What makes a better nanobody against a Tdi1 immunity protein domain

The target is the T6SS immunity protein Tdi1 C-terminal domain-containing protein from Asticcacaulis.

Target sequence: MRDIIQKEWGWLGFEVDQVMAVNAFGNVLFRSLDGQYRRICPEDLLCEPIARDDANYRLVLQDADFQVDWKMERLVEMARDTIGDLHEGYSYCLKLWTPLGGEYAVDNIAQAPTDQVMASAGHVAFHIKDVPNGGQIQLKVVD

Starting nanobody, numbered sequentially along the chain: DVQLQASGGGSVQAGGSLRLSCVASQNVNSFWYVGWYRQVPGSQRERVALITSRIIEYAGSVEGRFTISRDNAKNSIYLQMNNLKPEDSAVYYCRAADTRSYWGQGTQVTVSS

A model of the two together, with the target as the first chain:
């Protein structure tokens, strides 16, 4: 996981130190060498800072609203009911990413190897980063 | 610095409706999540509604009666409260979060039986 994040997402200018957690949708919490903590959301083609240091990260993990958004339990339950349990080493994913118009719907849910989910999202995010509406395609759809 | 301004509270009879508004000093889609909370004196603040890019979540006591929404063009977050009950009486707070947590000033909701 660490090597895939560095290879496919490192163009954002961070160096990966440690992977902290992975959820059922292949979202990853990780620490970068600068001491910040980041979340990769493959379904959103997004990597965002979530904490500035270890103390802030501990407070974020204690936040009940963060835990609701991190666990994604209602979405995971819908995915399991739609396509079954995860195979070992697999994550739920979207067939069409949200920035490209994808929705959390029964006909848009799949599963794939977690490393493949991470790598594919990072590759696409890199290729659309300079498109004028690349970062806004999904924002305009969800607006 | 992020500022949130909550409004729309007031007094209503049981079964009535209110709409709370929260205006942010920046684009509301820039936050990781936004929500509404309420507090009765002597109790802990409780989540009423939460909206993120992925989910919408309600407290069980308000599900089906309350609707959270956001309007990015107006930098606003709303809580439509229908079929209000006396137990909904509280001070309501909006919250936005990114690496930090930001709270609006409370707005009082009072529901008479």

All structures and binding outcomes here are computed predictions, not measurements.

Trial 1. The binder's T99, in CDR3, rests against the target's I50. What does T99V do? Result: The variant is less likely to bind, by the model, and has no reliable pose. Valine would seem to suit an isoleucine neighbour, so the contacts do not explain the decline.

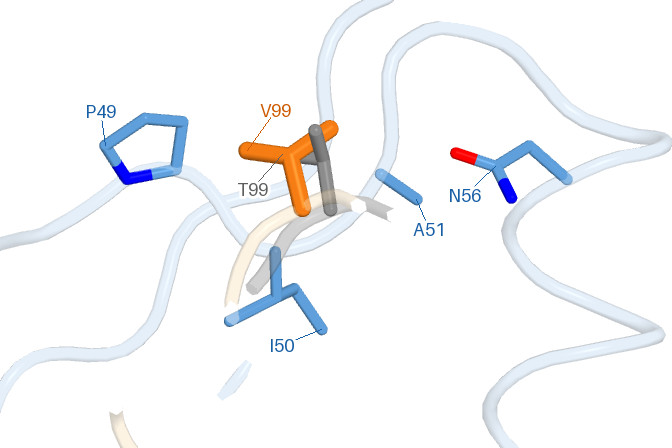
T99V near target P49, I50 and A51, with the old side chain gray, the new one orange and target residues blue. The close-ups each come from a single predicted structure, whose polar contacts are dashed; some don't hold up in repeat predictions, and the text doesn't count them.

Trial 2. Also in CDR3, R95 forms salt bridges with the target's D63 and D65. How does R95L fare? Result: Predicted binding becomes far less likely, with no dependable placement on the target. Leucine cannot pair with carboxylates, and probably leaves a greasy group facing two charges.

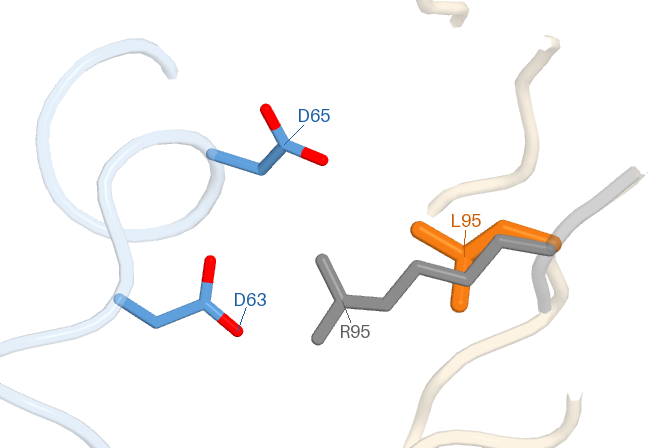
R95L, overlaid on the earlier pose, with target D63 and D65.

Trial 3. In CDR2, R54 makes salt bridges with target D44 and D69, packs against M72 and Y104, and lies near the like-charged R39. What follows from R54S? Result: The model finds binding far less likely and settles on no pose. Serine presumably gives up both charge pairing and packing, with nothing in this design to compensate.

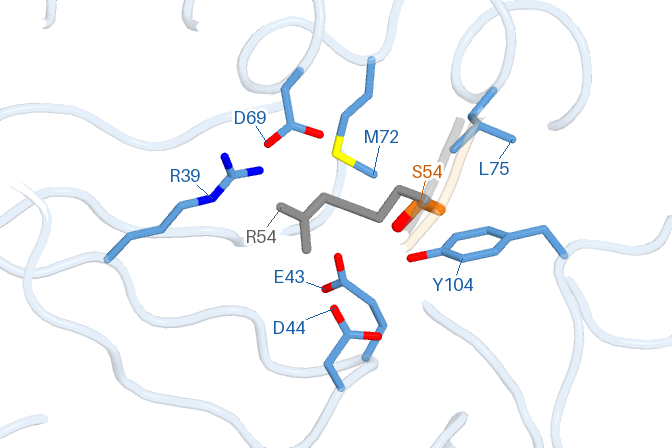
R54S, overlaid on the earlier pose, with target D44, D69, M72 and Y104.

Trial 4. The binder's L50, in CDR2, lies against target D65 and V68. What is the effect of L50F? Result: This variant is far less likely to bind, by the model, and its position is uncertain. The larger, rigid ring may not fit where leucine does.

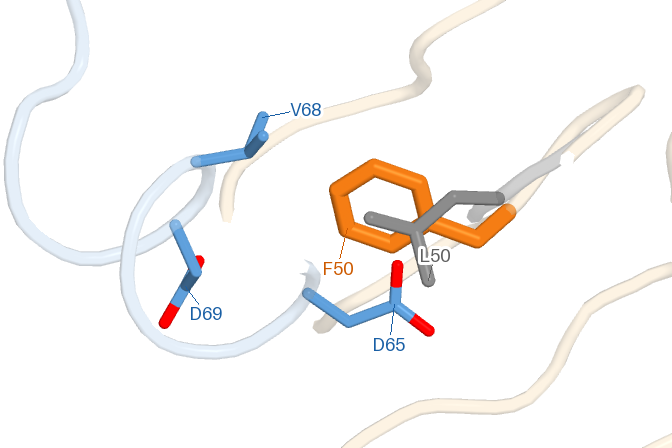
L50F with target D65, V68 and D69.

Trial 5. The binder's R54 pairs with target D44 and D69 and touches M72 and Y104. What happens with R54Y? Result: The predicted chance of binding is about the same, and the starting design remains the current lead. Y54 hydrogen-bonds to the backbone of target V68 and packs against V68, D69, M72, L75 and Y104. The binder's S53 takes over from T52 in hydrogen-bonding to D69, while its I55 shifts from V68 and L75 to R74. Broader packing appears to offset the lost salt bridges.

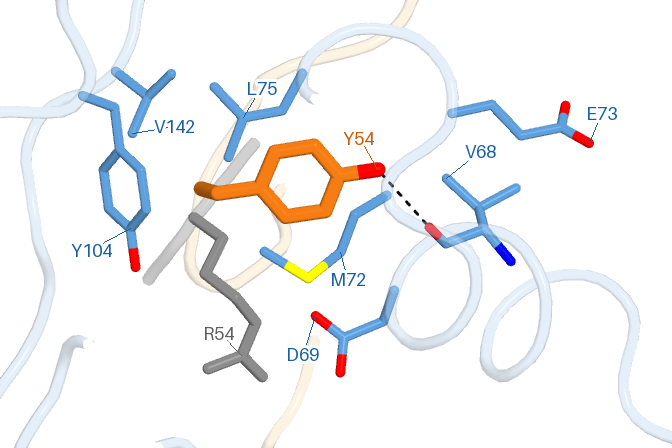
R54Y with target V68, D69, M72, L75 and Y104.

Trial 6. How does R54A fare, removing the same CDR2 arginine from among target D44, D69, M72 and Y104? Result: Binding is far less likely, by the model, and no trustworthy pose emerges. Like serine, alanine seems unable to replace the arginine's charge or bulk in this design.

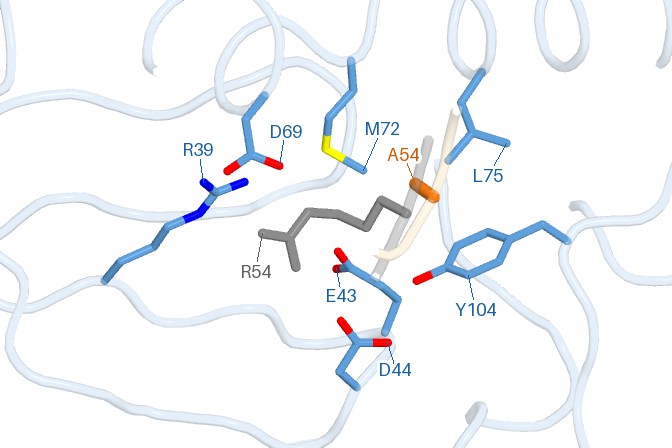
R54A, overlaid on neighbouring target residues D44, D69, M72 and Y104.

Trial 7. The binder's S53, in CDR2, only grazes target D44. What does S53R do? Result: The model rates the variant more likely to bind, and it becomes the current lead. R53 packs against target L46 and forms a salt bridge with E48. The long, positive side chain apparently reaches an acidic partner that serine cannot.

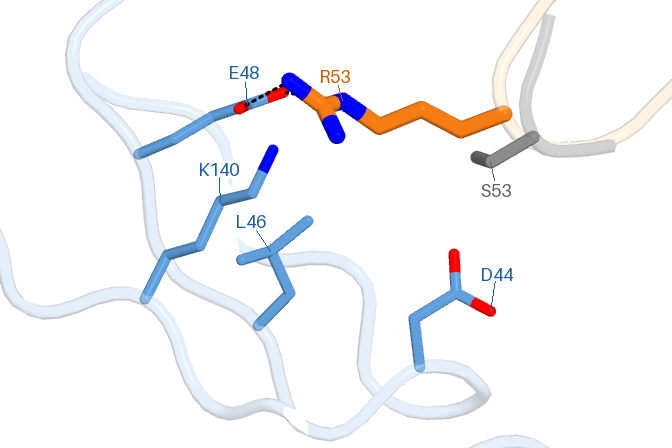
S53R with target D44, L46 and E48.

Trial 8. In the current lead, which carries R53, R54 still pairs with target D44 and D69, touches M72 and Y104, and sits near R39. What does R54A do here? Result: Binding is more likely, by the model, so R54A joins S53R in the current lead. A54 keeps contact with M72 and Y104, and R53 now pairs with D69 as well as E48. The binder's W32 trades target P49 for F66 and a hydrogen bond to E48, while its T52 loses a hydrogen bond to D69. The reversal from trial 6 depends on S53R. Probably one arginine can serve this acidic patch, and a second adds crowding and repulsion near R39.

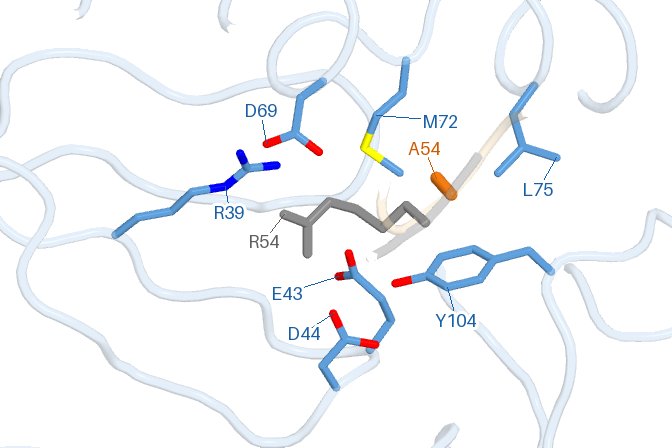
R54A with target R39, D44, D69, M72 and Y104.

Trial 9. In CDR1, Y33 hydrogen-bonds to target D63 and packs against D65, F66 and D69. How does Y33K fare? Result: The modelled likelihood of binding falls sharply, leaving no reliable pose. Despite the nearby acids, a flexible positive chain seems a poor substitute for a ring against F66.

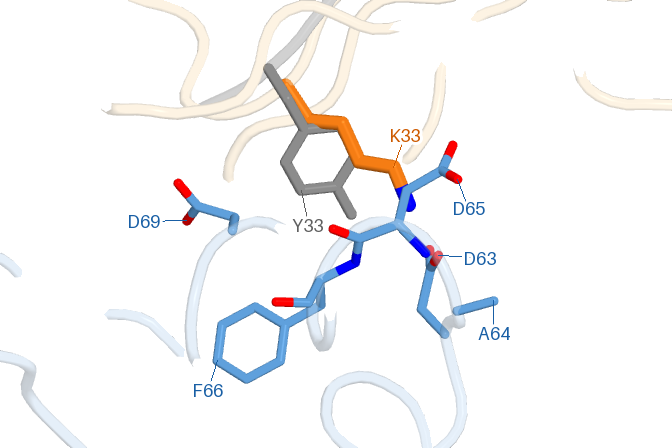
Y33K, overlaid on the earlier pose, with target D63, D65, F66 and D69.

Trial 10. The binder's T52, in CDR2, touches target V68 and D69. What comes of T52S? Result: The model sees little difference in the chance of binding, and the current lead keeps T52. S52 hydrogen-bonds to D69. In CDR1, W32 and Y33 lose their hydrogen bonds to target E48 and D63, but gain contact with V60 and a hydrogen bond to the F66 backbone, respectively. These exchanges seem to cancel out.

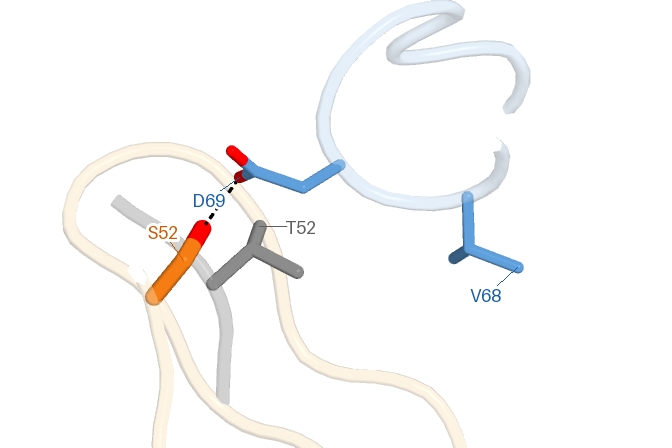
T52S with target V68 and D69.

Trial 11. The binder's E57, in CDR2, packs against target V68, and in the starting design it also paired with R74. What does E57R do? Result: The variant is far less likely to bind, by the model, with no settled pose. Repulsion from R74 is a plausible cause, since this part of the site carries its own positive charge.

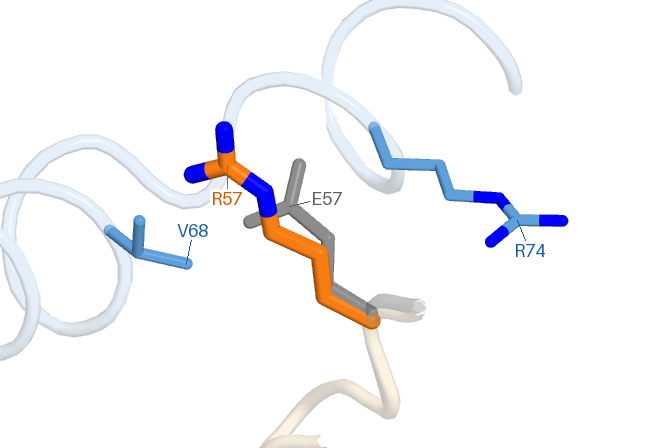
E57R, overlaid on the earlier pose, with target V68 and R74.

Trial 12. In the current lead, R95 still bridges target D63 and D65. What is the effect of R95S? Result: Predicted binding is less likely. S95 makes no lasting target contact, and elsewhere the binder's R53 loses its salt bridge with D69 and T52 loses contact with V68, although Y33 gains a hydrogen bond to the F66 backbone. Losing the charge pairs at position 95 seems to loosen CDR2 too.

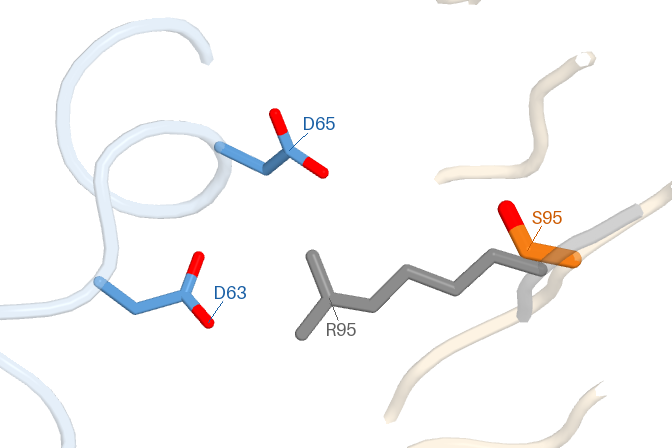
R95S with target D63 and D65.

Trial 13. The binder's R53 pairs with target E48 and D69, touches C41 and lies near R39. What happens with R53Q? Result: The model makes binding far less likely and cannot place the binder with confidence. Glutamine is polar but neutral, so with R54 already gone, CDR2 probably lacks a charge to hold this acidic patch.

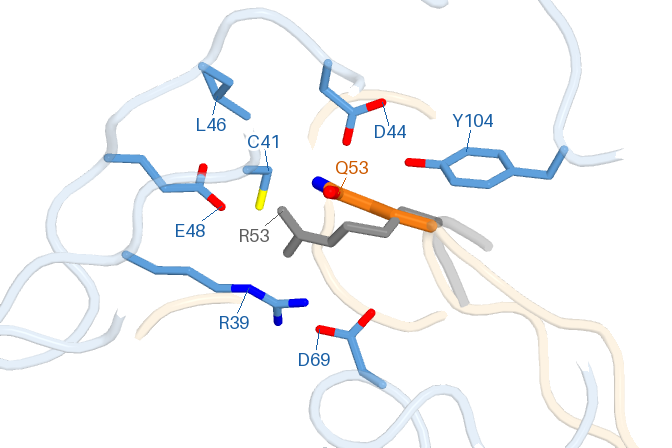
R53Q, overlaid on the earlier pose, with target R39, C41, E48 and D69.

Trial 14. The binder's Y33 bonds to target D63 and lies against D65, F66 and D69. What follows from Y33E? Result: Binding becomes far less likely, by the model, and the pose is unresolved. Glutamate removes the ring and brings a negative charge near three aspartates, both likely costs. With lysine also faring poorly, neither charge seems to suit this position.

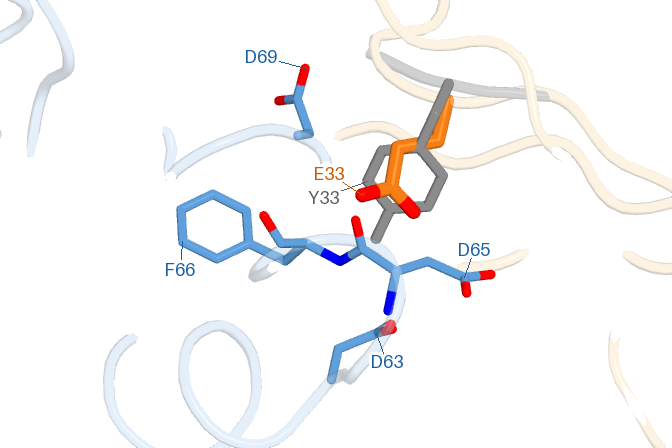
Y33E, overlaid on the earlier pose, with target D63, D65, F66 and D69.

Trial 15. What does Y33F do, given the same tyrosine's hydrogen bond to target D63 and its packing against D65, F66 and D69? Result: This variant is more likely to bind, by the model, and becomes the current lead. F33 packs against D65 and F66, without the D63 bond or the D69 contact. The binder's W32 gains contact with target V60 and loses its hydrogen bond to E48. The ring appears to be what matters, and burying a hydroxyl here may cost more than its bond returns.

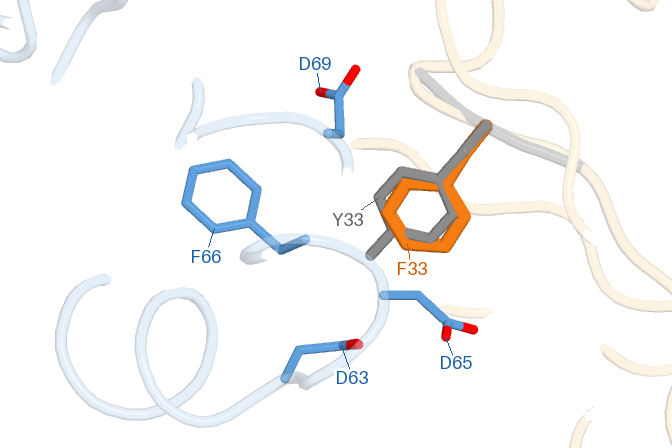
Y33F with target D63, D65, F66 and D69.

Trial 16. With F33, R53 and A54 in place, the binder's R95 still pairs with target D63 and D65. How does R95L fare in this setting? Result: As in trial 2, the model finds binding far less likely and offers no firm pose. The gains elsewhere apparently cannot replace these salt bridges.

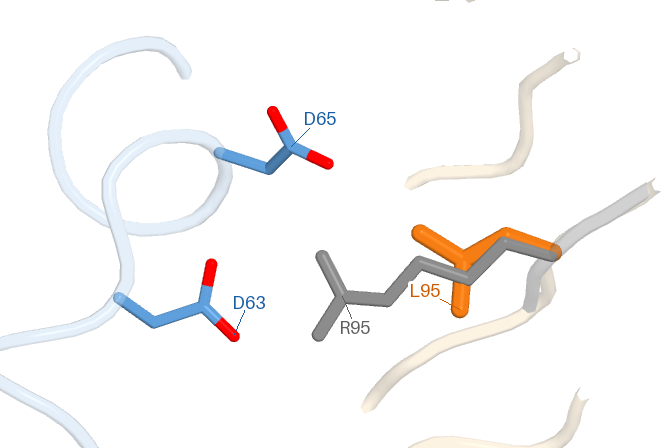
R95L, overlaid on the earlier pose, with target D63 and D65.

The best design overall carries Y33F, S53R and R54A. By the model, it is far more likely to bind than the starting nanobody, and its interface is predicted with confidence.

Final sequence: DVQLQASGGGSVQAGGSLRLSCVASQNVNSFWFVGWYRQVPGSQRERVALITRAIIEYAGSVEGRFTISRDNAKNSIYLQMNNLKPEDSAVYYCRAADTRSYWGQGTQVTVSS

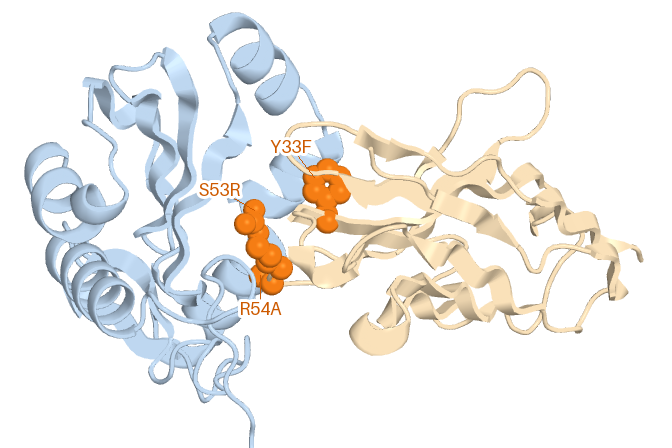
The whole final complex, with the target pale blue, the binder pale orange and the side chains that differ from the start as orange spheres.

Against this target, the predictions favor positive charges placed at two acidic patches. The binder's R95 pairs with target D63 and D65, supported at D65 by framework residues R47 and Y37, which are not varied here. The binder's R53 pairs with target E48 and D69, and once it is present, a small alanine against M72 and Y104 suits position 54 better than a second arginine.

The predictions also favor an aromatic ring at binder position 33, preferably phenylalanine, against target F66, where the unvaried W32 packs too. Leucine is preferred to phenylalanine at 50 and threonine to valine at 99, while 52 accepts threonine or serine. The changes to avoid are either charge at 33, leucine or serine at 95, loss of the arginine at 53, a positive charge at 57 near target R74, and a small residue at 54 without R53 to compensate.